The starting design is a nanobody whose three binding loops, CDR1 to CDR3, rest against a largely helical surface of a VapC family toxin from Rickettsiaceae, part of a type II toxin-antitoxin system. All the structures and outcomes here come from computer modelling, and none has been measured in the lab.

The target: MYLLDSCTISYFMKGEVSVANKIKETSPAVVYTSTITQMEITYGLIRKFNNSHRYFDFFKDFISAITVLAFDENAALEAAEIKKNLEKKGTPIGAYDILIAGVAKSSDLVLVTSNIKEFKKIDDLNIENWRDK

The starting nanobody: QVQLVESGGGLVQAGGSLRLSCGASGTTVSELWMGWYRQASGKQRELVASIFGGVGAFYADSVKGRFTISRDNAKNTVYLQMNSLKPEDTAVYYCKAYEPQEGDLFAYWGQGTQVTVSS

Structure prediction before any mutation:
Amino acid sequence: MYLLDSCTISYFMKGEVSVANKIKETSPAVVYTSTITQMEITYGLIRKFNNSHRYFDFFKDFISAITVLAFDENAALEAAEIKKNLEKKGTPIGAYDILIAGVAKSSDLVLVTSNIKEFKKIDDLNIENWRDK
Amino acid sequence: QVQLVESGGGLVQAGGSLRLSCGASGTTVSELWMGWYRQASGKQRELVASIFGGVGAFYADSVKGRFTISRDNAKNTVYLQMNSLKPEDTAVYYCKAYEPQEGDLFAYWGQGTQVTVSS
Repeated sequence: MYLLDSCTISYFMKGEVSVANKIKETSPAVVYTSTITQMEITYGLIRKFNNSHRYFDFFKDFISAITVLAFDENAALEAAEIKKNLEKKGTPIGAYDILIAGVAKSSDLVLVTSNIKEFKKIDDLNIENWRDK
Repeated sequence: QVQLVESGGGLVQAGGSLRLSCGASGTTVSELWMGWYRQASGKQRELVASIFGGVGAFYADSVKGRFTISRDNAKNTVYLQMNSLKPEDTAVYYCKAYEPQEGDLFAYWGQGTQVTVSS
């Protein structure tokens, strides 16, 4: 089961063929995102486009077809452990990325991201990249 | 040049069935995220069902178990099988597609087909 981050969904919305093919091959029943990613994409869209832009319609349709996980108590506990371990290692990552990783670990999801360099710093996190390089 | 054409709407008694068709030209339905929307008089347009890839479909709660979306790649057509129809299903039904192309995502609408369910 897969948790899509904001960069993966953004590449899909921009028509990236490799991401579109992976999503086409994957049942919507095993596809997740988080409310953190929902916030990130929504913010990016409201900064750049008016509310009638086709990307808003697409994102609304996409979100309704998959499962959106809230950042809950279990995710918060996982995120706290991730933050502590990253500080101990001296390898900080972005605050939102820590929260997304907490959601992924608390629900045993494979995080789908193109930001491999940052997320690989987190122990015991399963990661995939759906972009071709 | 992509065109979506709906057909199969009409008048039907409650409990009856209809199958809507959305024929595509200028593109291949297997390359598209396809959905059926409906708009009842005085209401906002709502997503009814969508198909993305060949693996599974989404259904709105109001139609689960009664409606089935399917795709026939050989006929380049997407279908909405509507069973156990209710007066509340009365609406104009629209086919919509999203087409990813390098660097952008395009959207296309059909013109709609009327479904009227009489009690």

Residues are numbered sequentially along each chain, without an antibody numbering scheme. The nanobody's Trp33, Tyr37, Lys96 and Tyr98 gather around the target's Asp61. CDR3 runs past target Lys14, Arg54 and Phe58, CDR2 touches target Ile23, Ser27, Ser64 and Ala65, and Glu31 in CDR1 forms a salt bridge with target Lys24. Each step mutates the current lead, the best nanobody so far, and is compared with it.

What happens if Tyr98 goes to Lys? This CDR3 tyrosine lies against target Phe58 and Asp61, and hydrogen-bonds to the aspartate. The variant is predicted to bind far worse, and the model cannot place it reliably. Lysine could in principle pair with Asp61, but charge is probably no substitute for the ring's broad surface.

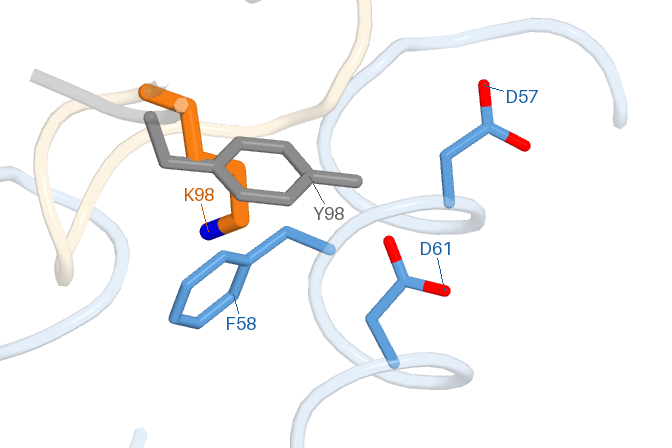
Tyr98 to Lys, laid onto the earlier pose, with the old side chain gray, the new one orange and target Asp57, Phe58 and Asp61 blue. In every panel, a dashed line is a polar contact in that particular model; some don't hold up in repeat predictions, and the text doesn't count them.

How about Lys96 to Pro, at the base of CDR3? The lysine makes a salt bridge with target Asp61. Predicted binding gets worse. Proline has no lasting hold on the target, and nearby contacts shuffle, with the nanobody's Pro100 moving from target Ala20 to Phe58. The lost charge pair is a likely cause, though proline may also strain the backbone.

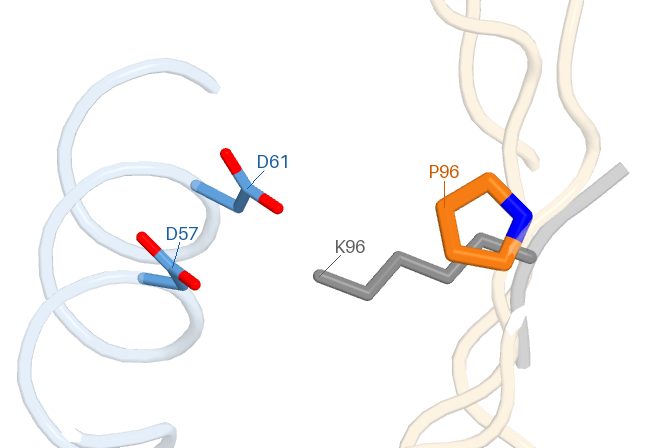
Lys96 to Pro, with target Asp57 and Asp61.

What does changing the nanobody's Phe58 to Leu do? This CDR2 ring sits on target Ser64 and Ala65. The mutant is expected to bind worse. Leucine keeps Ala65 and reaches Pro28 but leaves Ser64, suggesting that a flat ring covers this stretch of helix better than a branched chain.

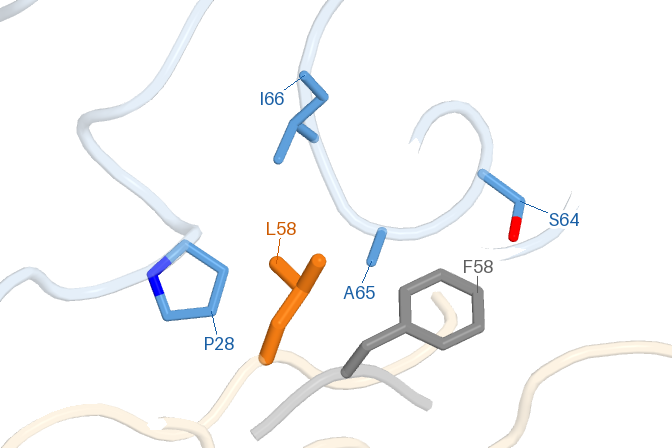
Nanobody Phe58 to Leu, with target Pro28, Ser64, Ala65 and Ile66.

And Tyr98 to Thr? Again the mutation replaces the ring that meets target Phe58 and hydrogen-bonds to Asp61. The prediction is far worse binding, with no trustworthy pose. Threonine has a hydroxyl but little reach. Together with the lysine result, this suggests the site needs the size and shape of the ring.

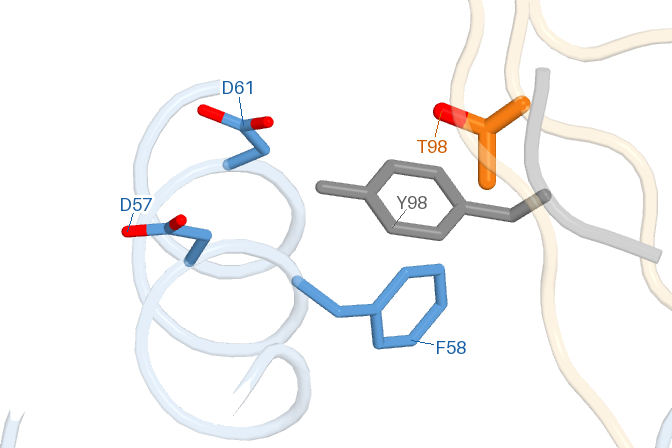
Tyr98 to Thr, with target Asp57, Phe58 and Asp61.

What comes of combining Gly53 to Leu, Asp104 to Lys and Leu105 to Arg? Gly53 in CDR2 only grazes target Lys24. In CDR3, Asp104 forms a salt bridge with target Arg54 and hydrogen-bonds to Tyr55 and the Lys14 backbone, while Leu105 rests on target Phe58 and bonds to Arg54 through its own backbone.

This variant is predicted to bind far worse and finds no convincing placement. Adding positive charges beside Arg54 and Lys14 plausibly causes repulsion, but the three mutations cannot be judged separately.

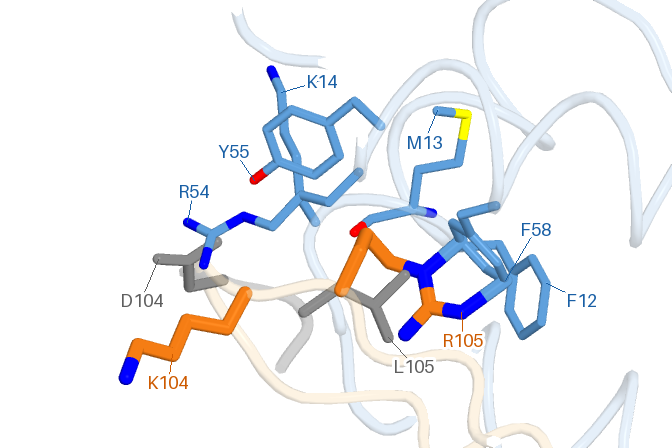
Asp104 to Lys and Leu105 to Arg, with target residues including Lys14, Arg54, Tyr55 and Phe58.

Does Ser30 to Gln make a difference? This CDR1 serine just brushes target Lys24. Modelled binding is worse. The glutamine makes no consistent contact with the target, and so small a change in contacts leaves the result unexplained.

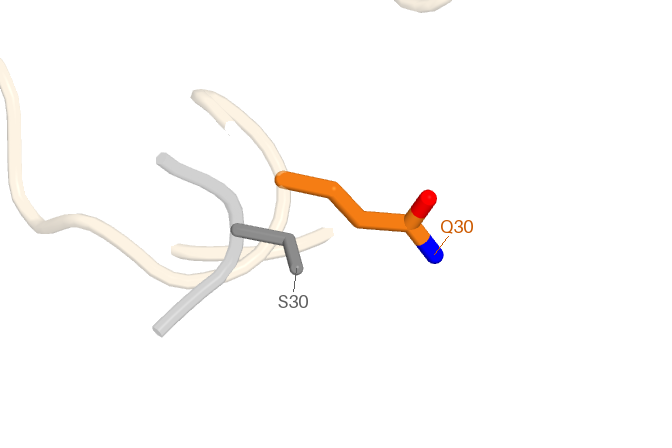
Ser30 to Gln, with no target residue close enough to draw.

How does Leu105 to Trp fare? The leucine's side chain rests on target Phe58, and its backbone hydrogen-bonds to Arg54. The variant is predicted to bind better and becomes the current lead.

Tryptophan keeps those interactions, spreads onto target Phe12, Met13, Gly15 and Ala20, and hydrogen-bonds to the Phe12 backbone, while the nanobody's Pro100 lets go of Ala20. The large indole ring, with its NH donor, seems to fill a mostly nonpolar space that leucine only partly occupied.

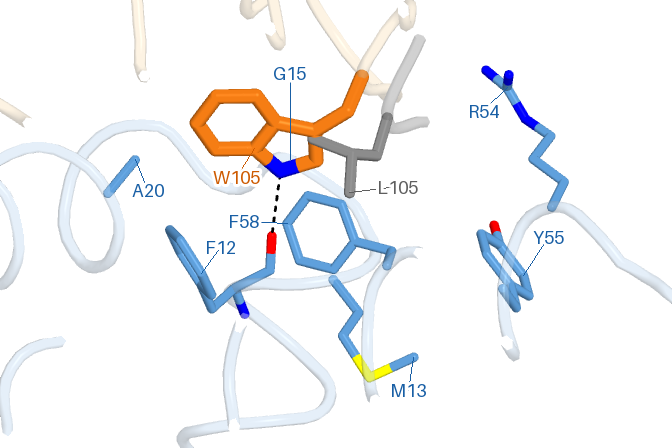
Leu105 to Trp, with target residues including Phe12, Met13, Gly15, Ala20 and Phe58.

What if Glu31 to Ile, Phe52 to Tyr and Phe58 to Ser are made together? Glu31 pairs with target Lys24, Phe52 in CDR2 lies against target Phe12, Ile23 and Lys24, and the nanobody's Phe58 covers target Ser64 and Ala65. Predicted binding is far worse, and the pose becomes uncertain. A salt bridge and an aromatic ring are removed while another ring gains a polar group, and any of these could be responsible.

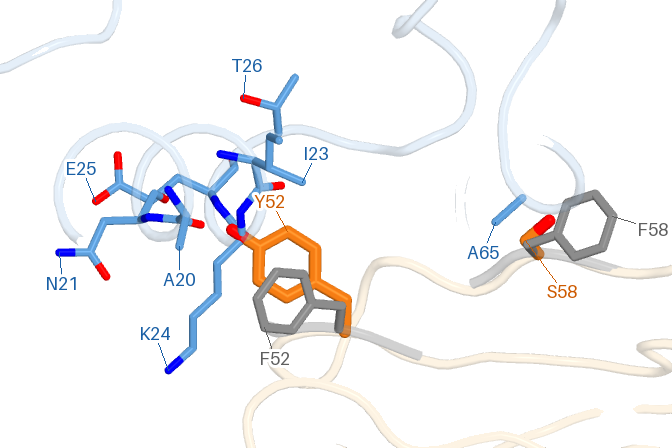
Phe52 to Tyr and Phe58 to Ser, laid onto the earlier pose, with target residues including Ile23, Lys24 and Ala65.

What about the nanobody's Phe58 to Tyr, on its own? The phenylalanine again starts on target Ser64 and Ala65. The variant is expected to bind about as well as the current lead, which stays in place. Tyrosine preserves the packing and adds a hydrogen bond to the Ser64 backbone. The ring seems to be what counts, perhaps because the new bond only replaces one with water.

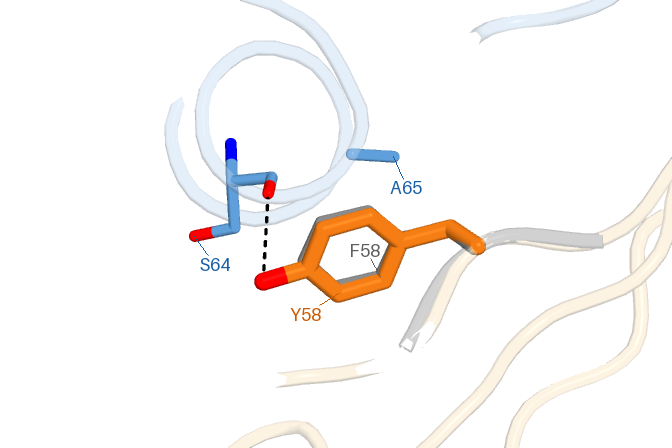
Nanobody Phe58 to Tyr, with target Ser64 and Ala65.

Does Phe106 to Tyr change anything? This CDR3 residue has no persistent contact with the target. Predicted binding is essentially unchanged, and the mutation is not kept. Tyrosine also stays clear of the target, so its hydroxyl apparently has little to offer.

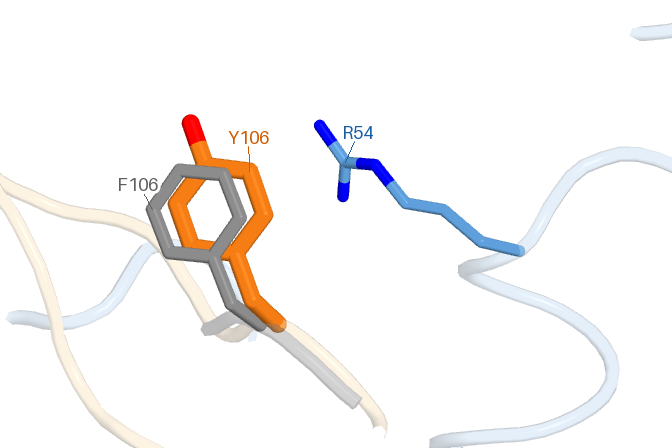
Phe106 to Tyr, with target Arg54.

What do Val55 to Arg, Pro100 to Ile and Phe106 to Glu do as a set? Val55 in CDR2 touches target Glu25, Thr26 and Ser27, while neither Pro100 nor Phe106 in CDR3 stays in contact with the target. The combination is predicted to bind better, and all three mutations pass into the current lead.

Ile100 now packs against target Phe12, Gly15 and Ala20. Arg55 only skims target Thr26, Ser27 and Pro28, and Glu106 just reaches target Arg54. Nearby, Glu102 settles on target Val17 and Gly103 forms a backbone hydrogen bond with target Gly15, while Trp105 gives up target Phe12 and Met13. Isoleucine's nonpolar packing is an appealing explanation, but no single mutation can take the credit.

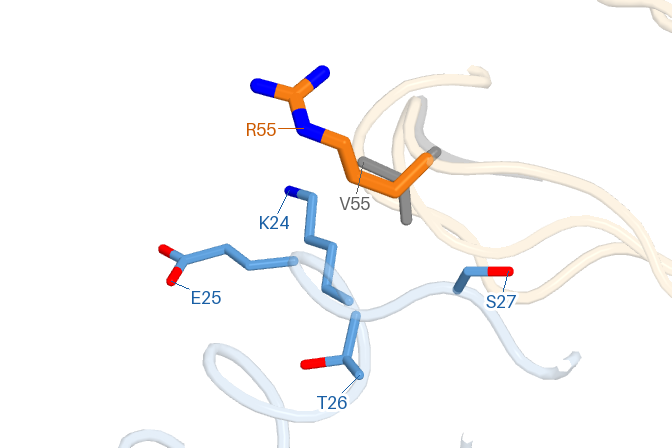
Val55 to Arg, with target Lys24, Glu25, Thr26 and Ser27.

How does the design respond to Phe52 to Tyr, Gly103 to Arg and Glu106 to Leu? Phe52 rests on target Ile23 and Lys24, Gly103 bonds backbone to backbone with target Gly15, and Glu106 lightly touches target Arg54. The model predicts far worse binding.

Tyr52 retains only Ile23, Arg103 merely grazes target Lys14 and Gly15, and Leu106 drifts out of contact. Ile100 loses target Phe12 and Ala20, although Trp105 regains Phe12 and Met13. Arginine may unsettle a turn that suits glycine, but the other mutations could contribute too.

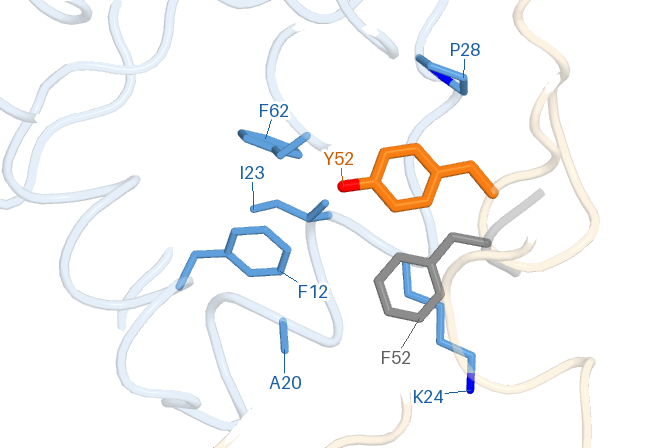
Phe52 to Tyr, with target residues including Phe12, Ile23 and Lys24.

What is the effect of Gly53 to Ser? This CDR2 glycine makes only glancing contact with target Lys24. The mutant is predicted to bind worse, even though serine now packs against that lysine. The added contact does not explain the drop. The loop may need glycine's flexibility or lack room for a side chain, which would also fit the earlier combination containing Leu53.

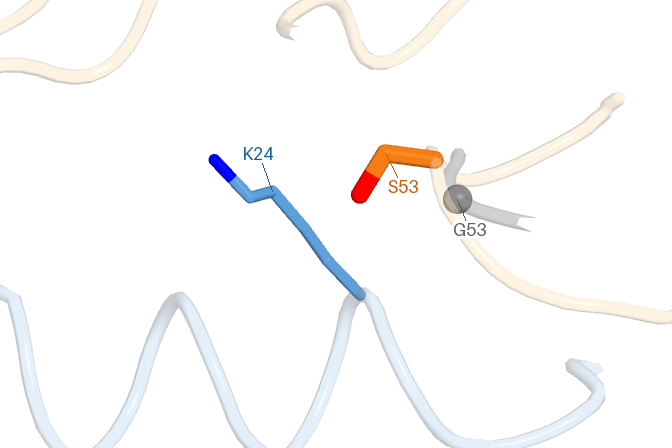
Gly53 to Ser, with target Lys24.

And if Trp33 goes to Tyr? This CDR1 tryptophan spans target Phe12, Phe58, Asp61 and Phe62. Binding is expected to be worse. Tyrosine holds only Asp61. The nanobody's Leu32 picks up target Phe12 and Lys24, but in the framework Tyr37 stops packing on target Asp61 and Leu47 leaves target Ser64 and Ala65. The smaller ring probably cannot fill the aromatic cluster, letting the neighboring interface shift.

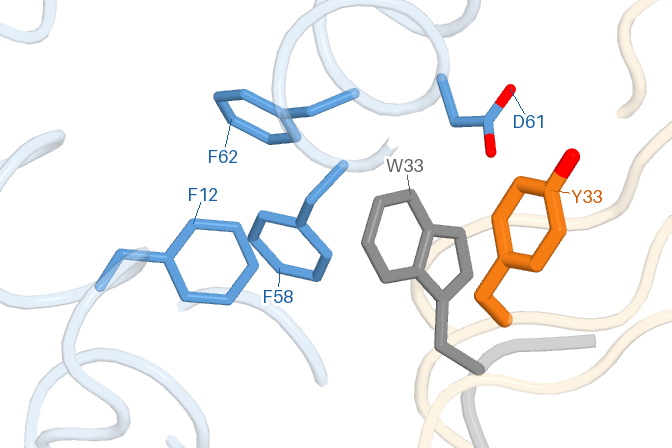
Trp33 to Tyr, with target Phe12, Phe58, Asp61 and Phe62.

What happens when Trp33 to Tyr is joined by Arg55 to Tyr and Phe58 to Leu? Trp33 sits in that aromatic cluster, Arg55 skims target Thr26 to Pro28, and the nanobody's Phe58 now touches target Pro28, Ser64 and Ala65. Here the prediction is far worse binding.

The nanobody's new Tyr55 lies along target Glu25 to Pro28, but Tyr33 keeps only target Asp61, Leu58 keeps only target Ser64, and the same framework contacts vanish. The mutations at 33 and 58 were each unfavorable alone, so their costs may add up. The effect of tyrosine at 55 remains unknown.

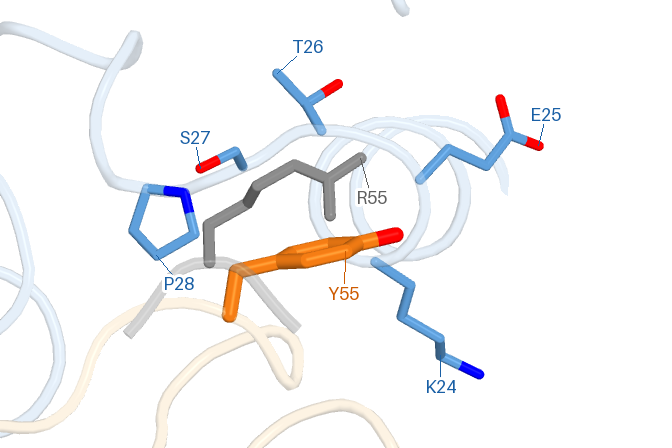
Arg55 to Tyr, with the old nanobody laid onto the new pose beside target Lys24 to Pro28.

How about Glu31 to Tyr, Phe52 to Asp and Ile100 to Leu? Glu31 makes the salt bridge with target Lys24, Phe52 packs against target Ile23 and Lys24, and Ile100 covers target Phe12, Gly15 and Ala20. The variant is predicted to bind far worse, with no dependable pose. Breaking the salt bridge and putting a charge against nonpolar Ile23 both look costly, though neither is tested alone.

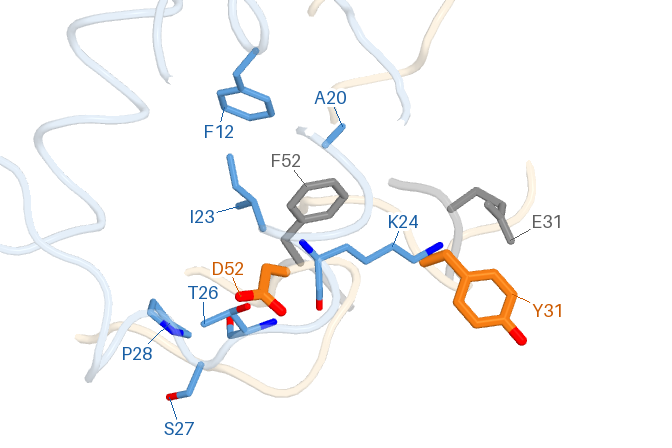
Phe52 to Asp and Glu31 to Tyr, laid onto the earlier pose, with target residues including Phe12, Ile23 and Lys24.

Does Gly54 to Asp matter? Like its neighbor in CDR2, this glycine is only just in touch with target Lys24. Predicted binding gets better, and the variant takes over as the current lead. Aspartate touches Lys24 just as lightly, so the contacts do not account for the gain. Longer-range attraction to the lysine, or a steadier loop, might.

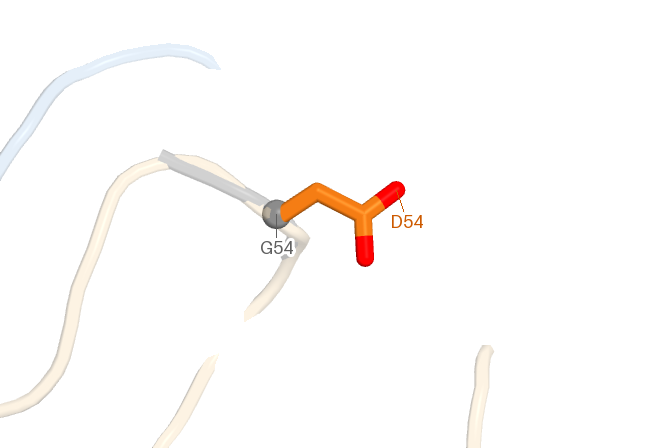
Gly54 to Asp, with no target residue close enough to draw.

What does Glu102 to Ile bring? This CDR3 glutamate lies against target Val17 and hydrogen-bonds to its backbone. The result is far worse predicted binding.

Isoleucine leaves Val17 and only brushes target Lys14 and Gly15. Some contacts appear elsewhere, including Trp105 on target Met13, but Glu31 loses its salt bridge and Ile100 comes off target Phe12. The glutamate probably pins the loop through a hydrogen bond that isoleucine's side chain cannot make.

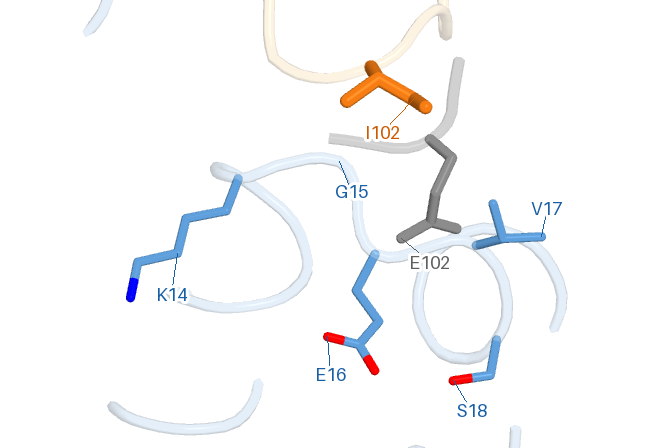
Glu102 to Ile, with target Lys14 to Ser18.

The best design overall carries Gly54 to Asp, Val55 to Arg, Pro100 to Ile, Leu105 to Trp and Phe106 to Glu. It is predicted to bind far better than the starting nanobody, and its interface is modelled with confidence. In this model, Arg55 lies along target Glu25 to Ser27, while Trp105 packs against target Arg54, Tyr55 and Phe58 and hydrogen-bonds to the Met13 backbone.

Its sequence: QVQLVESGGGLVQAGGSLRLSCGASGTTVSELWMGWYRQASGKQRELVASIFGDRGAFYADSVKGRFTISRDNAKNTVYLQMNSLKPEDTAVYYCKAYEIQEGDWEAYWGQGTQVTVSS

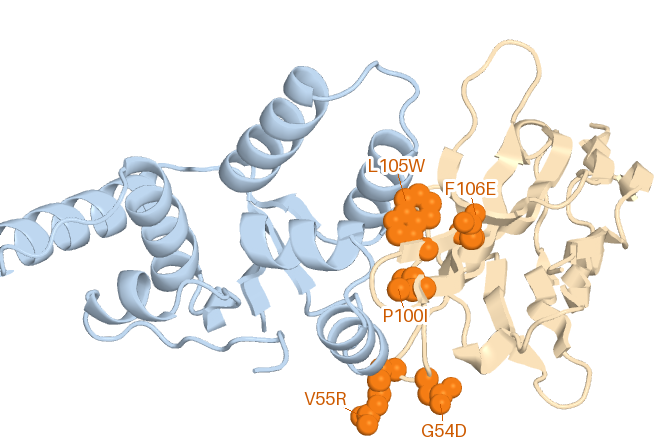
The whole final complex, with the target pale blue, the nanobody pale orange and the side chains that differ from the start as orange spheres.

For this target, the predictions favor large aromatic side chains around its Phe58: tryptophan at nanobody positions 33 and 105, and tyrosine at 98. They favor polar partners for target Asp61, supplied by Lys96, Tyr98 and Tyr37, and a phenylalanine or tyrosine at nanobody position 58 to cover target Ser64 and Ala65. Around the edges, they prefer Glu102 against the backbone of target Val17, glycine at nanobody position 53 and, for less clear reasons, serine at 30 and aspartate at 54.

The best model also has Glu31 paired with target Lys24, Asp104 with target Arg54, Phe52 on target Ile23, Ile100 on target Phe12 and Ala20, and Gly103 against the target's backbone, though these positions were only changed in combinations. The predictions argue against shrinking the central rings, removing the charged anchors and, more tentatively, placing positive charges near target Lys14 and Arg54. An extra contact does not by itself mean better predicted binding.